The target was a DUF6916 domain-containing protein from Pseudomonas, possibly a single domain of it: MTIESLLPLVGSCFVSQTSHGSMPLYLYSVEALDRRGLPEHFAAPLSLIFSGSTQQMMSQDNYLLEHAEIGSLKLFLVPVVAPGTAPRDSAHYYQALLS

The starting binder was an antibody Fv, with each chain numbered sequentially: VH: QVQLVQSGAEVKKPGSSVKVSCKASGYTFTGYLMHWVRQAPGQGLEWIGYILPQYGKTEYNQKFKDKATITADESTNTAYMELSSLRSEDTAVYYCARFDHDEAYWGQGTLVTVSS VL: DIQMTQSPSTLSASVGDRVTITCSASSSVLVLHWYQQKPGKAPKLLIYTADNLASGVPARFSGSGSGTEFTLTISSLQPDDFATYYCHQERSKTWTFGQGTKVEVK

The predicted pose of the binder on its target:
Amino acid sequence: MTIESLLPLVGSCFVSQTSHGSMPLYLYSVEALDRRGLPEHFAAPLSLIFSGSTQQMMSQDNYLLEHAEIGSLKLFLVPVVAPGTAPRDSAHYYQALLS
Amino acid sequence: QVQLVQSGAEVKKPGSSVKVSCKASGYTFTGYLMHWVRQAPGQGLEWIGYILPQYGKTEYNQKFKDKATITADESTNTAYMELSSLRSEDTAVYYCARFDHDEAYWGQGTLVTVSS
Amino acid sequence: DIQMTQSPSTLSASVGDRVTITCSASSSVLVLHWYQQKPGKAPKLLIYTADNLASGVPARFSGSGSGTEFTLTISSLQPDDFATYYCHQERSKTWTFGQGTKVEVK
Repeated sequence: MTIESLLPLVGSCFVSQTSHGSMPLYLYSVEALDRRGLPEHFAAPLSLIFSGSTQQMMSQDNYLLEHAEIGSLKLFLVPVVAPGTAPRDSAHYYQALLS
Repeated sequence: QVQLVQSGAEVKKPGSSVKVSCKASGYTFTGYLMHWVRQAPGQGLEWIGYILPQYGKTEYNQKFKDKATITADESTNTAYMELSSLRSEDTAVYYCARFDHDEAYWGQGTLVTVSS
Repeated sequence: DIQMTQSPSTLSASVGDRVTITCSASSSVLVLHWYQQKPGKAPKLLIYTADNLASGVPARFSGSGSGTEFTLTISSLQPDDFATYYCHQERSKTWTFGQGTKVEVK
């Protein structure tokens, strides 16, 4: 997936399948990261940040995500600190890296 | 803390236009969609469209694509919806709304009355 | 272009009754929410993503369903529950509401 195909999805809902039920995740941001000495034939990684439930935290794991427009995809989600000046809404944030 | 505060009630003549404002506070305005919804007297909720303020990206319900224009001003954290060529059928309460993850926030509503 | 149809449109009930409201979609829906609305007030979120209870909502409210059929249940109706209820679907970033179900005193 490319940054051009992901940017239009910012603000849309992905549904994660968990043992506790279906959990909504909203694509908060998409950013290309610095290559940092990677060989030139490697693409720059993409950082996807999702915002999630204020009531439940998802552990670091692989999740099957469903999206109305792009279908099913499997992402490794890592809990991260709230980005930038995020509000006090107690949302939990997660990162997926794509290469 | 998250608040959506809308402009006051409006009384308009048929054929005129109106611009409703929705001032947001308590969150990063540019990072979230702002939706507009209307409710005619005694009727259900109808989705009008949204804006993603960061990119100025909008999408409209087909019914409203020639009626409504949604904009945002990031410097004032304010979304706007302009309704053109008003008709009596446009008399309704208009809401701005934000939904993400597990919370919904609605403005208090703005009554627009188009005189018959 | 998903159409959401609620059933019934109006429901007469007494305090203590079990109330069931359905929402049917014209095609498969991934994200569905339920709202309560009282006259002169903005809608209030009850259930998000089909079956999750929103913060501060009493446990007598529950949601279920997937695909094209969804249900809101009030296990024992209370005086505060006489209101209009809406289902709300989200497709990517676009919204559709059901026409509403008014729950009124029998």

The site centred on the target's strands and the loops around them. The heavy-chain CDR-H3 lay over target Y26 and the S51 to Q55 stretch, CDR-H1 reached Y28, P87 and Y93, and CDR-H2 met V10. The light chain covered target P8 to V15, S22 to Y26, and E66 to E69.

All structures and binding effects described here were computed, and however plausible they look, none was measured. Each design was built on the best one so far, called the baseline, and compared with it.

## Design 1: light-chain 49

The first mutation was light-chain T49->G, at a CDR-L2 threonine that rested against target S22. It was predicted to be strongly deleterious, and the antibody could no longer be placed reliably on the target. Glycine removes the side chain and loosens the backbone, so the loop may have lost both a contact and some of its shape.

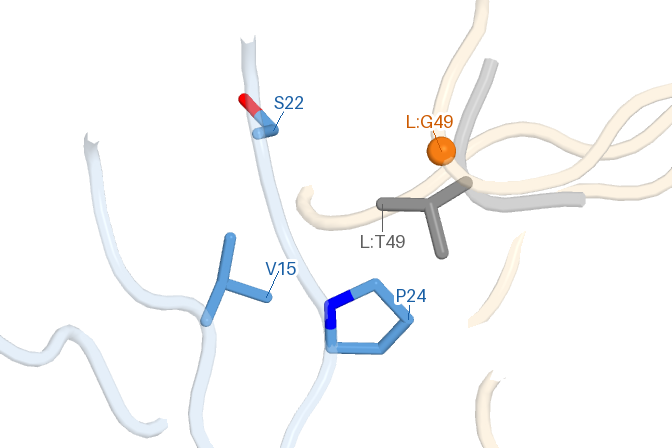
Light-chain T49->G near target V15, S22 and P24, with the old side chain gray, the new one orange and target residues blue. Here and below, any dashes link polar atoms that lie close in one sampled model; the text follows the consensus of the predictions, so the two can differ.

## Design 2: light-chain 31 and 93

Light-chain V31->Y was paired with light-chain K93->S. V31, in CDR-L1, touched target C13, while K93, in CDR-L3, lay along target G11 and S12 and hydrogen-bonded to the backbone of P8 and V10.

The design scored far below the baseline, with no dependable binding mode. Serine is probably too short to reach the backbone groups that lysine bound, and tyrosine may have crowded C13. Either could have been responsible.

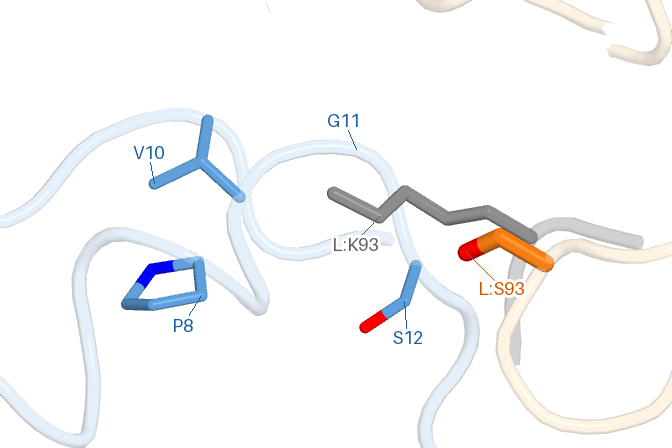
Light-chain K93->S beside target P8, V10, G11 and S12.

## Design 3: heavy-chain 32, light-chain 30 and 92

This design combined heavy-chain Y32->H with light-chain L30->I and S92->A. Y32, in CDR-H1, leaned on target Y28 and hydrogen-bonded to Y93. L30 sat against target V15, E66 and H67, and S92 against E69.

The modelled interface deteriorated sharply. I30 and A92 kept their partners, but H32 made no lasting contact. Heavy-chain F99 and D100 left target Y26, and D102 lost its bond to the T54 backbone, although H101 gained hydrogen bonds to S51. The shift in CDR-H3 may have been the cost, but it could not be traced to one mutation.

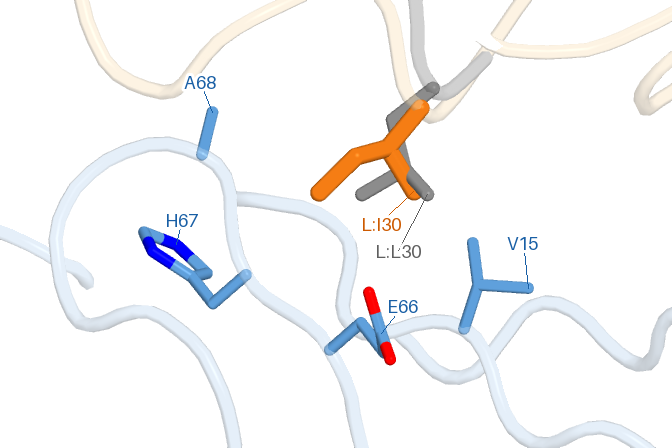
Light-chain L30->I among target V15, E66, H67 and A68.

## Design 4: light-chain 49

Light-chain T49->E put a longer, charged residue in place of the threonine next to target S22. This was predicted to destabilize the complex severely, and no trustworthy pose emerged. Since glycine had fared similarly, the position seemed to suit a compact, branched, uncharged side chain.

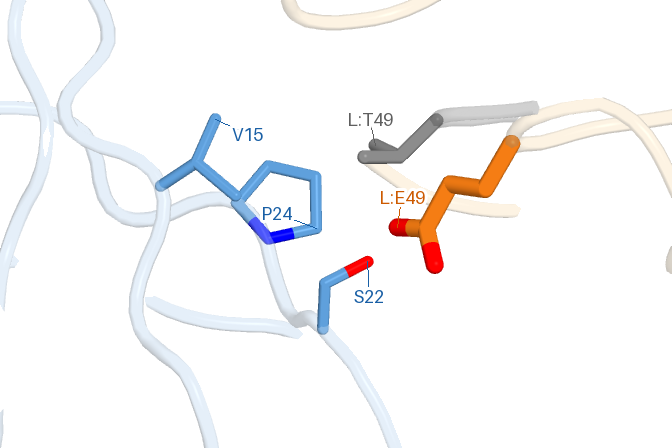
Light-chain T49->E near target V15, S22 and P24.

## Design 5: heavy-chain 99

Heavy-chain F99->W enlarged the CDR-H3 ring that lay against target Y26. The design scored below the baseline.

W99 stayed on Y26 and added a hydrogen bond to it, while heavy-chain H101 and D102 gained contacts with target S51 and Q55. However, heavy-chain Y32 left target Y28, L52 left V10, and D100 left Y26. The bigger ring probably nudged the neighbouring loops away, showing how a local gain can be outweighed elsewhere.

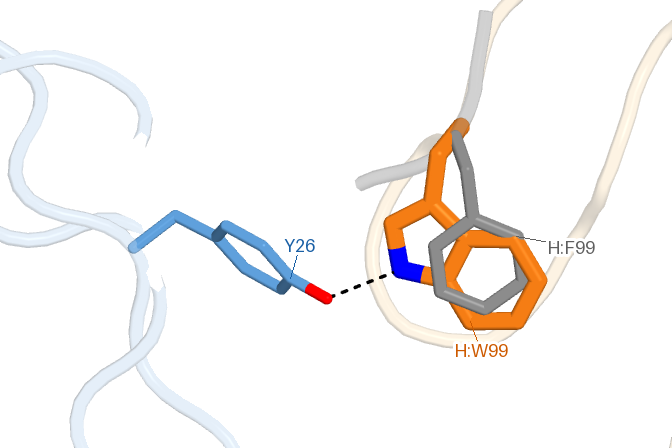
Heavy-chain F99->W against target Y26.

## Design 6: light-chain 92 and 93

Light-chain S92->Q and K93->Y changed adjacent CDR-L3 residues. S92 touched target E69, and K93 bonded to the backbone of target P8 and V10.

The pair was predicted to be highly deleterious, leaving the antibody's position uncertain. Like serine, tyrosine lacks the charged amino group with which lysine can engage backbone carbonyls. That loss would fit both results, though K93 was never mutated alone.

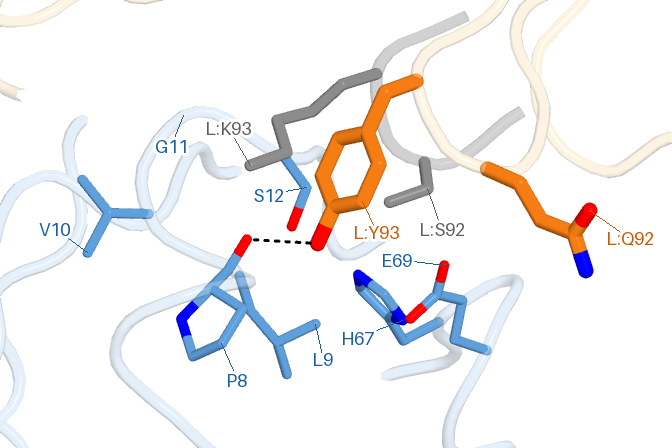
Light-chain K93->Y and S92->Q beside target P8 to S12, H67 and E69.

## Design 7: heavy-chain 101, light-chain 48

Heavy-chain H101->Y was made together with light-chain Y48->L. H101, in CDR-H3, nestled against target S51, G52, S53 and A91, and the framework residue Y48 covered target P24.

The design fell far below the baseline and had no well-defined pose. Tyrosine may have been too long for the space around H101, while leucine gave up an aromatic face of the kind that stacks well on proline.

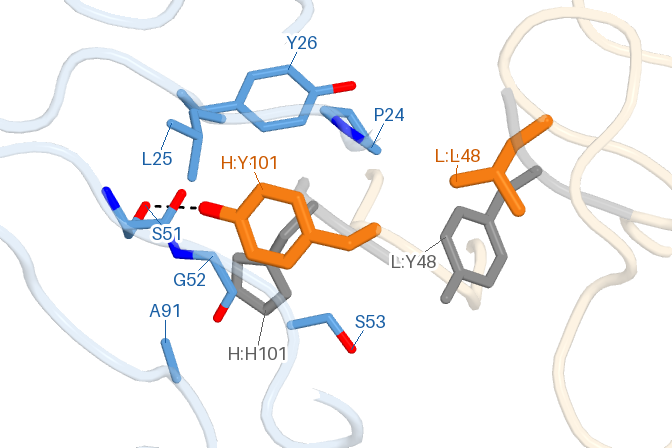
Heavy-chain H101->Y and light-chain Y48->L near target P24, Y26, S51 to S53 and A91.

## Design 8: heavy-chain 52 and 101, light-chain 92

Here heavy-chain L52->W and H101->Y were combined with light-chain S92->A. L52, in CDR-H2, touched target V10, H101 lay by S51 to S53 and A91, and S92 met E69.

The mutations were predicted to destabilize the complex greatly, and no reliable arrangement was found. H101->Y was shared with the previous design, which made it a suspect, but a bulky tryptophan against V10 could also have obstructed the fit.

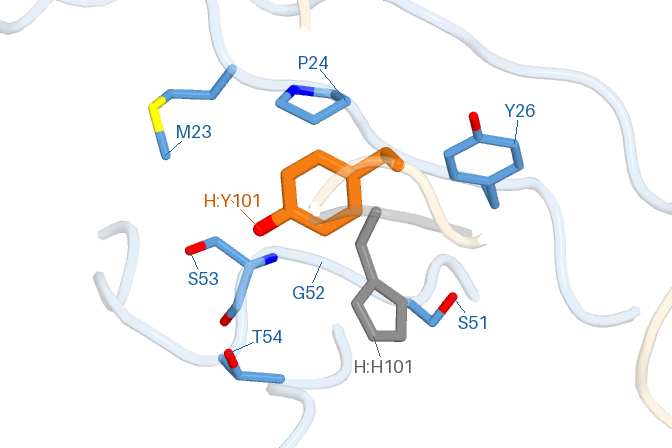
Heavy-chain H101->Y, laid onto the baseline pose, near target P24, Y26 and S51 to T54.

## Design 9: heavy-chain 33, light-chain 94

Heavy-chain L33->V shortened a CDR-H1 residue lying on target G11. Light-chain T94->Y changed a CDR-L3 residue with no consistent target contact.

The modelled interface improved, and both mutations entered the baseline. V33 still touched G11, and Y94 stayed clear of the target. Heavy-chain Y32 gained a hydrogen bond to target D89, while D102 lost one to the Q55 backbone. These contacts did little to explain the gain, which may have come from how the loops settled.

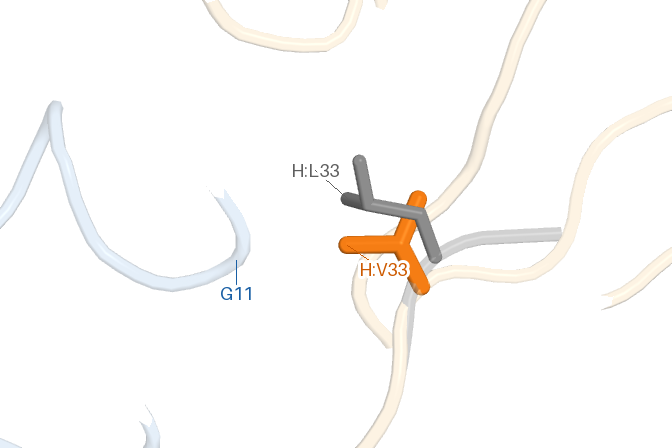
Heavy-chain L33->V next to target G11.

## Design 10: heavy-chain 32 and 101

Heavy-chain Y32->F and H101->F replaced polar rings with nonpolar ones. In the new baseline, Y32 touched target Y28 and hydrogen-bonded to D89 and Y93, while H101 contacted S51, G52 and A91.

This combination was predicted to be deleterious. F32 stayed on Y28 but, lacking a hydroxyl, lost the hydrogen bonds. F101 spread onto target Y26 and S53, which heavy-chain D100 and D102, respectively, no longer rested against. The phenyl ring may have displaced its neighbours, although the missing bonds could also have mattered.

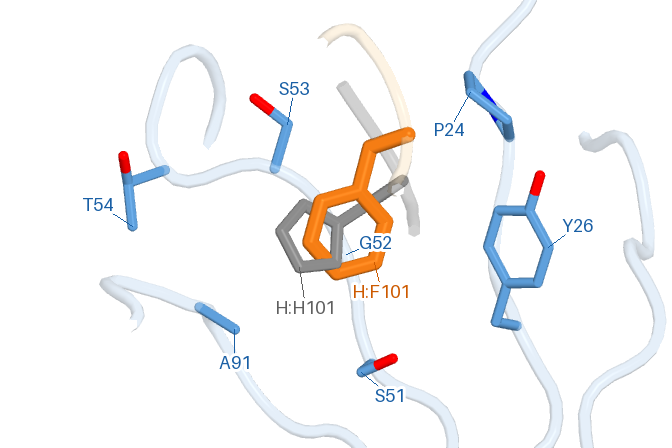
Heavy-chain H101->F among target Y26, S51 to T54 and A91.

## Design 11: heavy-chain 32, 100 and 103

Heavy-chain Y32->D, D100->S and E103->G all shortened side chains. Y32 engaged target Y28, D89 and Y93. D100 lay on target Y26 and hydrogen-bonded to S51, and E103 touched T54.

The net effect was predicted to be neutral, and the baseline was kept. D32 and G103 made no persistent contacts, and S100 only grazed Y26 and S51. Heavy-chain D102 lost its hold on target S53, while H101 gained a bond to the S90 backbone. The contacts did not explain why so much loss was tolerated, but Y32 was evidently dispensable in this combination.

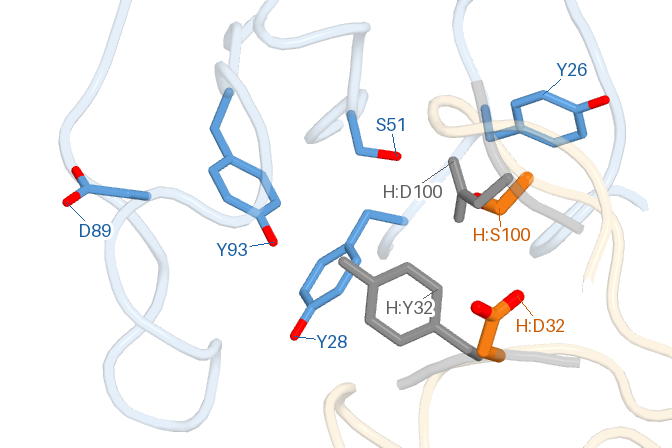
Heavy-chain Y32->D and D100->S near target Y26, Y28, S51, D89 and Y93.

## Design 12: heavy-chain 32, light-chain 52

Heavy-chain Y32->I replaced the ring serving target Y28, D89 and Y93. Alongside it, light-chain N52->D altered a CDR-L2 residue that hydrogen-bonded to the target S22 backbone.

The modelled interface deteriorated. I32 lost steady contact with the target, and D52 only brushed S22. Heavy-chain H101 took over from D100 on target Y26, and Y27 gained contact with P87. Aspartate cannot donate a hydrogen bond as asparagine does, which may have mattered given that the previous design had tolerated losing Y32.

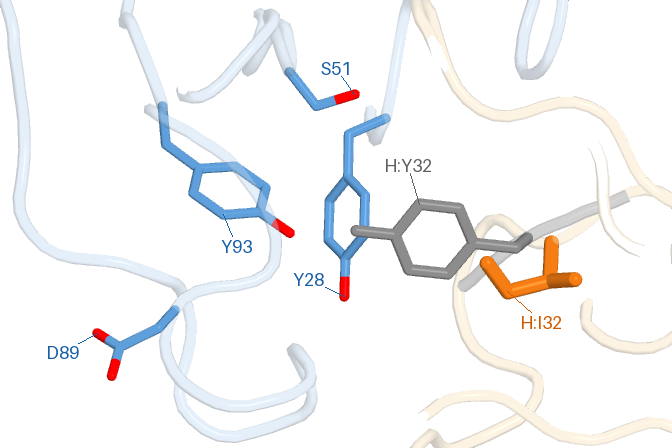
Heavy-chain Y32->I near target Y28, S51, D89 and Y93.

## Design 13: heavy-chain 100, light-chain 90

Heavy-chain D100->I and light-chain E90->G changed acidic residues that both lay against target Y26. D100 also hydrogen-bonded to target S51, and E90, in CDR-L3, to Y26 itself.

The design scored far below the baseline, and its placement on the target was unresolved. Stripping polar partners from around Y26 was a likely cause. Serine had been tolerated at 100, which pointed toward the loss of E90 or a poor fit for isoleucine.

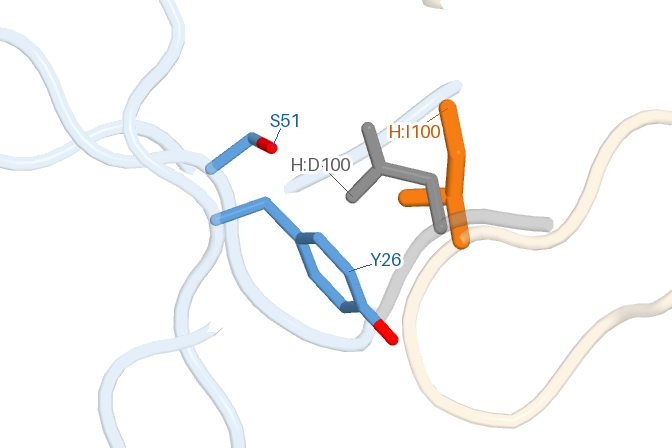
Heavy-chain D100->I beside target Y26 and S51.

## Design 14: light-chain 92

Light-chain S92->A, at the serine touching target E69, was now tested alone. It scored about level with the baseline and was not adopted. A92 kept the E69 contact, so the hydroxyl seemed to add little here. This suggested that the large drops in designs 3 and 8 came from their other mutations.

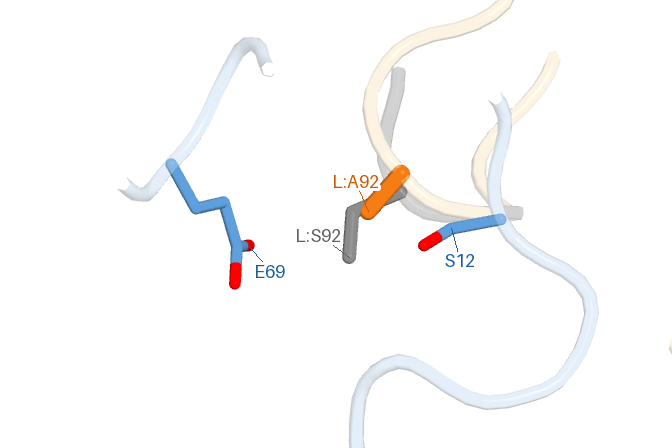
Light-chain S92->A near target S12 and E69.

## Design 15: heavy-chain 54 and 57, light-chain 91

Heavy-chain Q54->R and K57->R, both in CDR-H2, were combined with light-chain R91->K. Q54 only skimmed target Y28, K57 had no regular contact, and R91 touched target A68.

The set was predicted to stabilize the complex and became the baseline. R54 lay against Y28 and hydrogen-bonded to its side chain and backbone, R57 reached target P8, and K91 stayed on A68. Arginine's reach and flat, hydrogen-bonding tip probably let CDR-H2 use more of the surface, though the individual contributions were not separated.

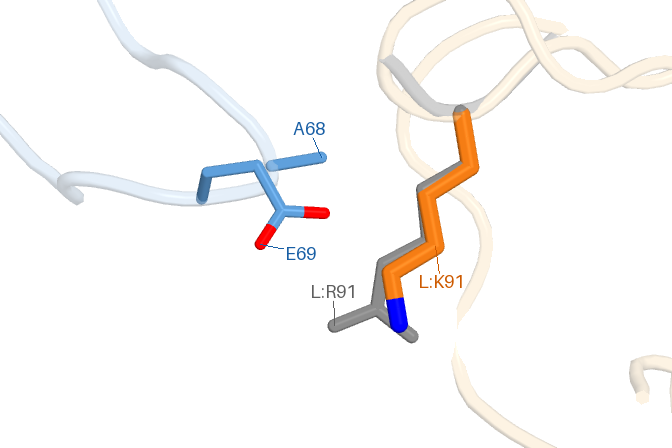
Light-chain R91->K beside target A68 and E69.

## Design 16: heavy-chain 53

Heavy-chain P53->W replaced a CDR-H2 proline that made no sustained contact with the target. The mutation was predicted to be beneficial and was kept.

W53 did not engage the target either. Instead, heavy-chain Y55 gained a hydrogen bond to the target V30 backbone, heavy-chain H101 met D89, and light-chain S92 bonded to E69. The effect was presumably indirect, with CDR-H2 reshaped by the loss of the rigid proline or by the added bulk.

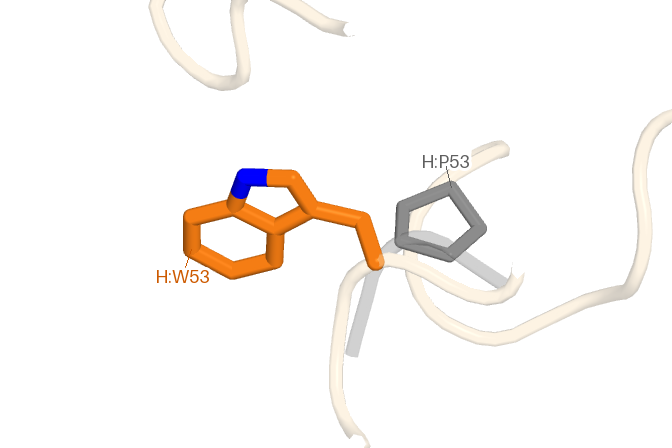
Heavy-chain P53->W, with no target residue close enough to be drawn.

## The resulting antibody

Design 16 was the best overall, scoring far above the starting antibody with a confidently modelled interface. It carried heavy-chain L33->V, P53->W, Q54->R and K57->R, and light-chain R91->K and T94->Y.

Its sequence was: VH: QVQLVQSGAEVKKPGSSVKVSCKASGYTFTGYVMHWVRQAPGQGLEWIGYILWRYGRTEYNQKFKDKATITADESTNTAYMELSSLRSEDTAVYYCARFDHDEAYWGQGTLVTVSS VL: DIQMTQSPSTLSASVGDRVTITCSASSSVLVLHWYQQKPGKAPKLLIYTADNLASGVPARFSGSGSGTEFTLTISSLQPDDFATYYCHQEKSKYWTFGQGTKVEVK

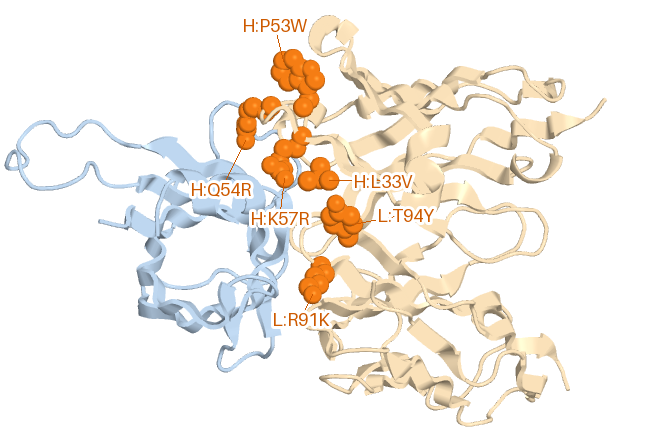
The whole final complex, with the target pale blue, the binder pale orange and side chains that differ from the start as orange spheres.

## What this target wants from a binder

The predictions favored keeping the central contacts. Target Y26 was best served by heavy-chain F99 and the hydrogen-bonding light-chain E90, with heavy-chain H101 and D102 as polar partners for the G52 to T54 stretch. On the light chain, they favored compact T49 and the donor N52 at target S22, aromatic Y48 on P24, and long, positive K93 at the backbone of P8 and V10. Apart from F99 and T49, these preferences rested on combined mutations or contacts alone.

The predicted gains came largely around CDR-H2, with arginines reaching target Y28 and P8 and tryptophan at 53 apparently helping Y55 meet V30. Heavy-chain Y32 linked target Y28 and Y93 but was not always required, and light-chain 92 accepted either serine or alanine.

The predictions argued against glycine or glutamate at light-chain 49 and tryptophan at heavy-chain 99. With less certainty, they also disfavored larger rings at heavy-chain 101 and the removal of light-chain E90 or K93.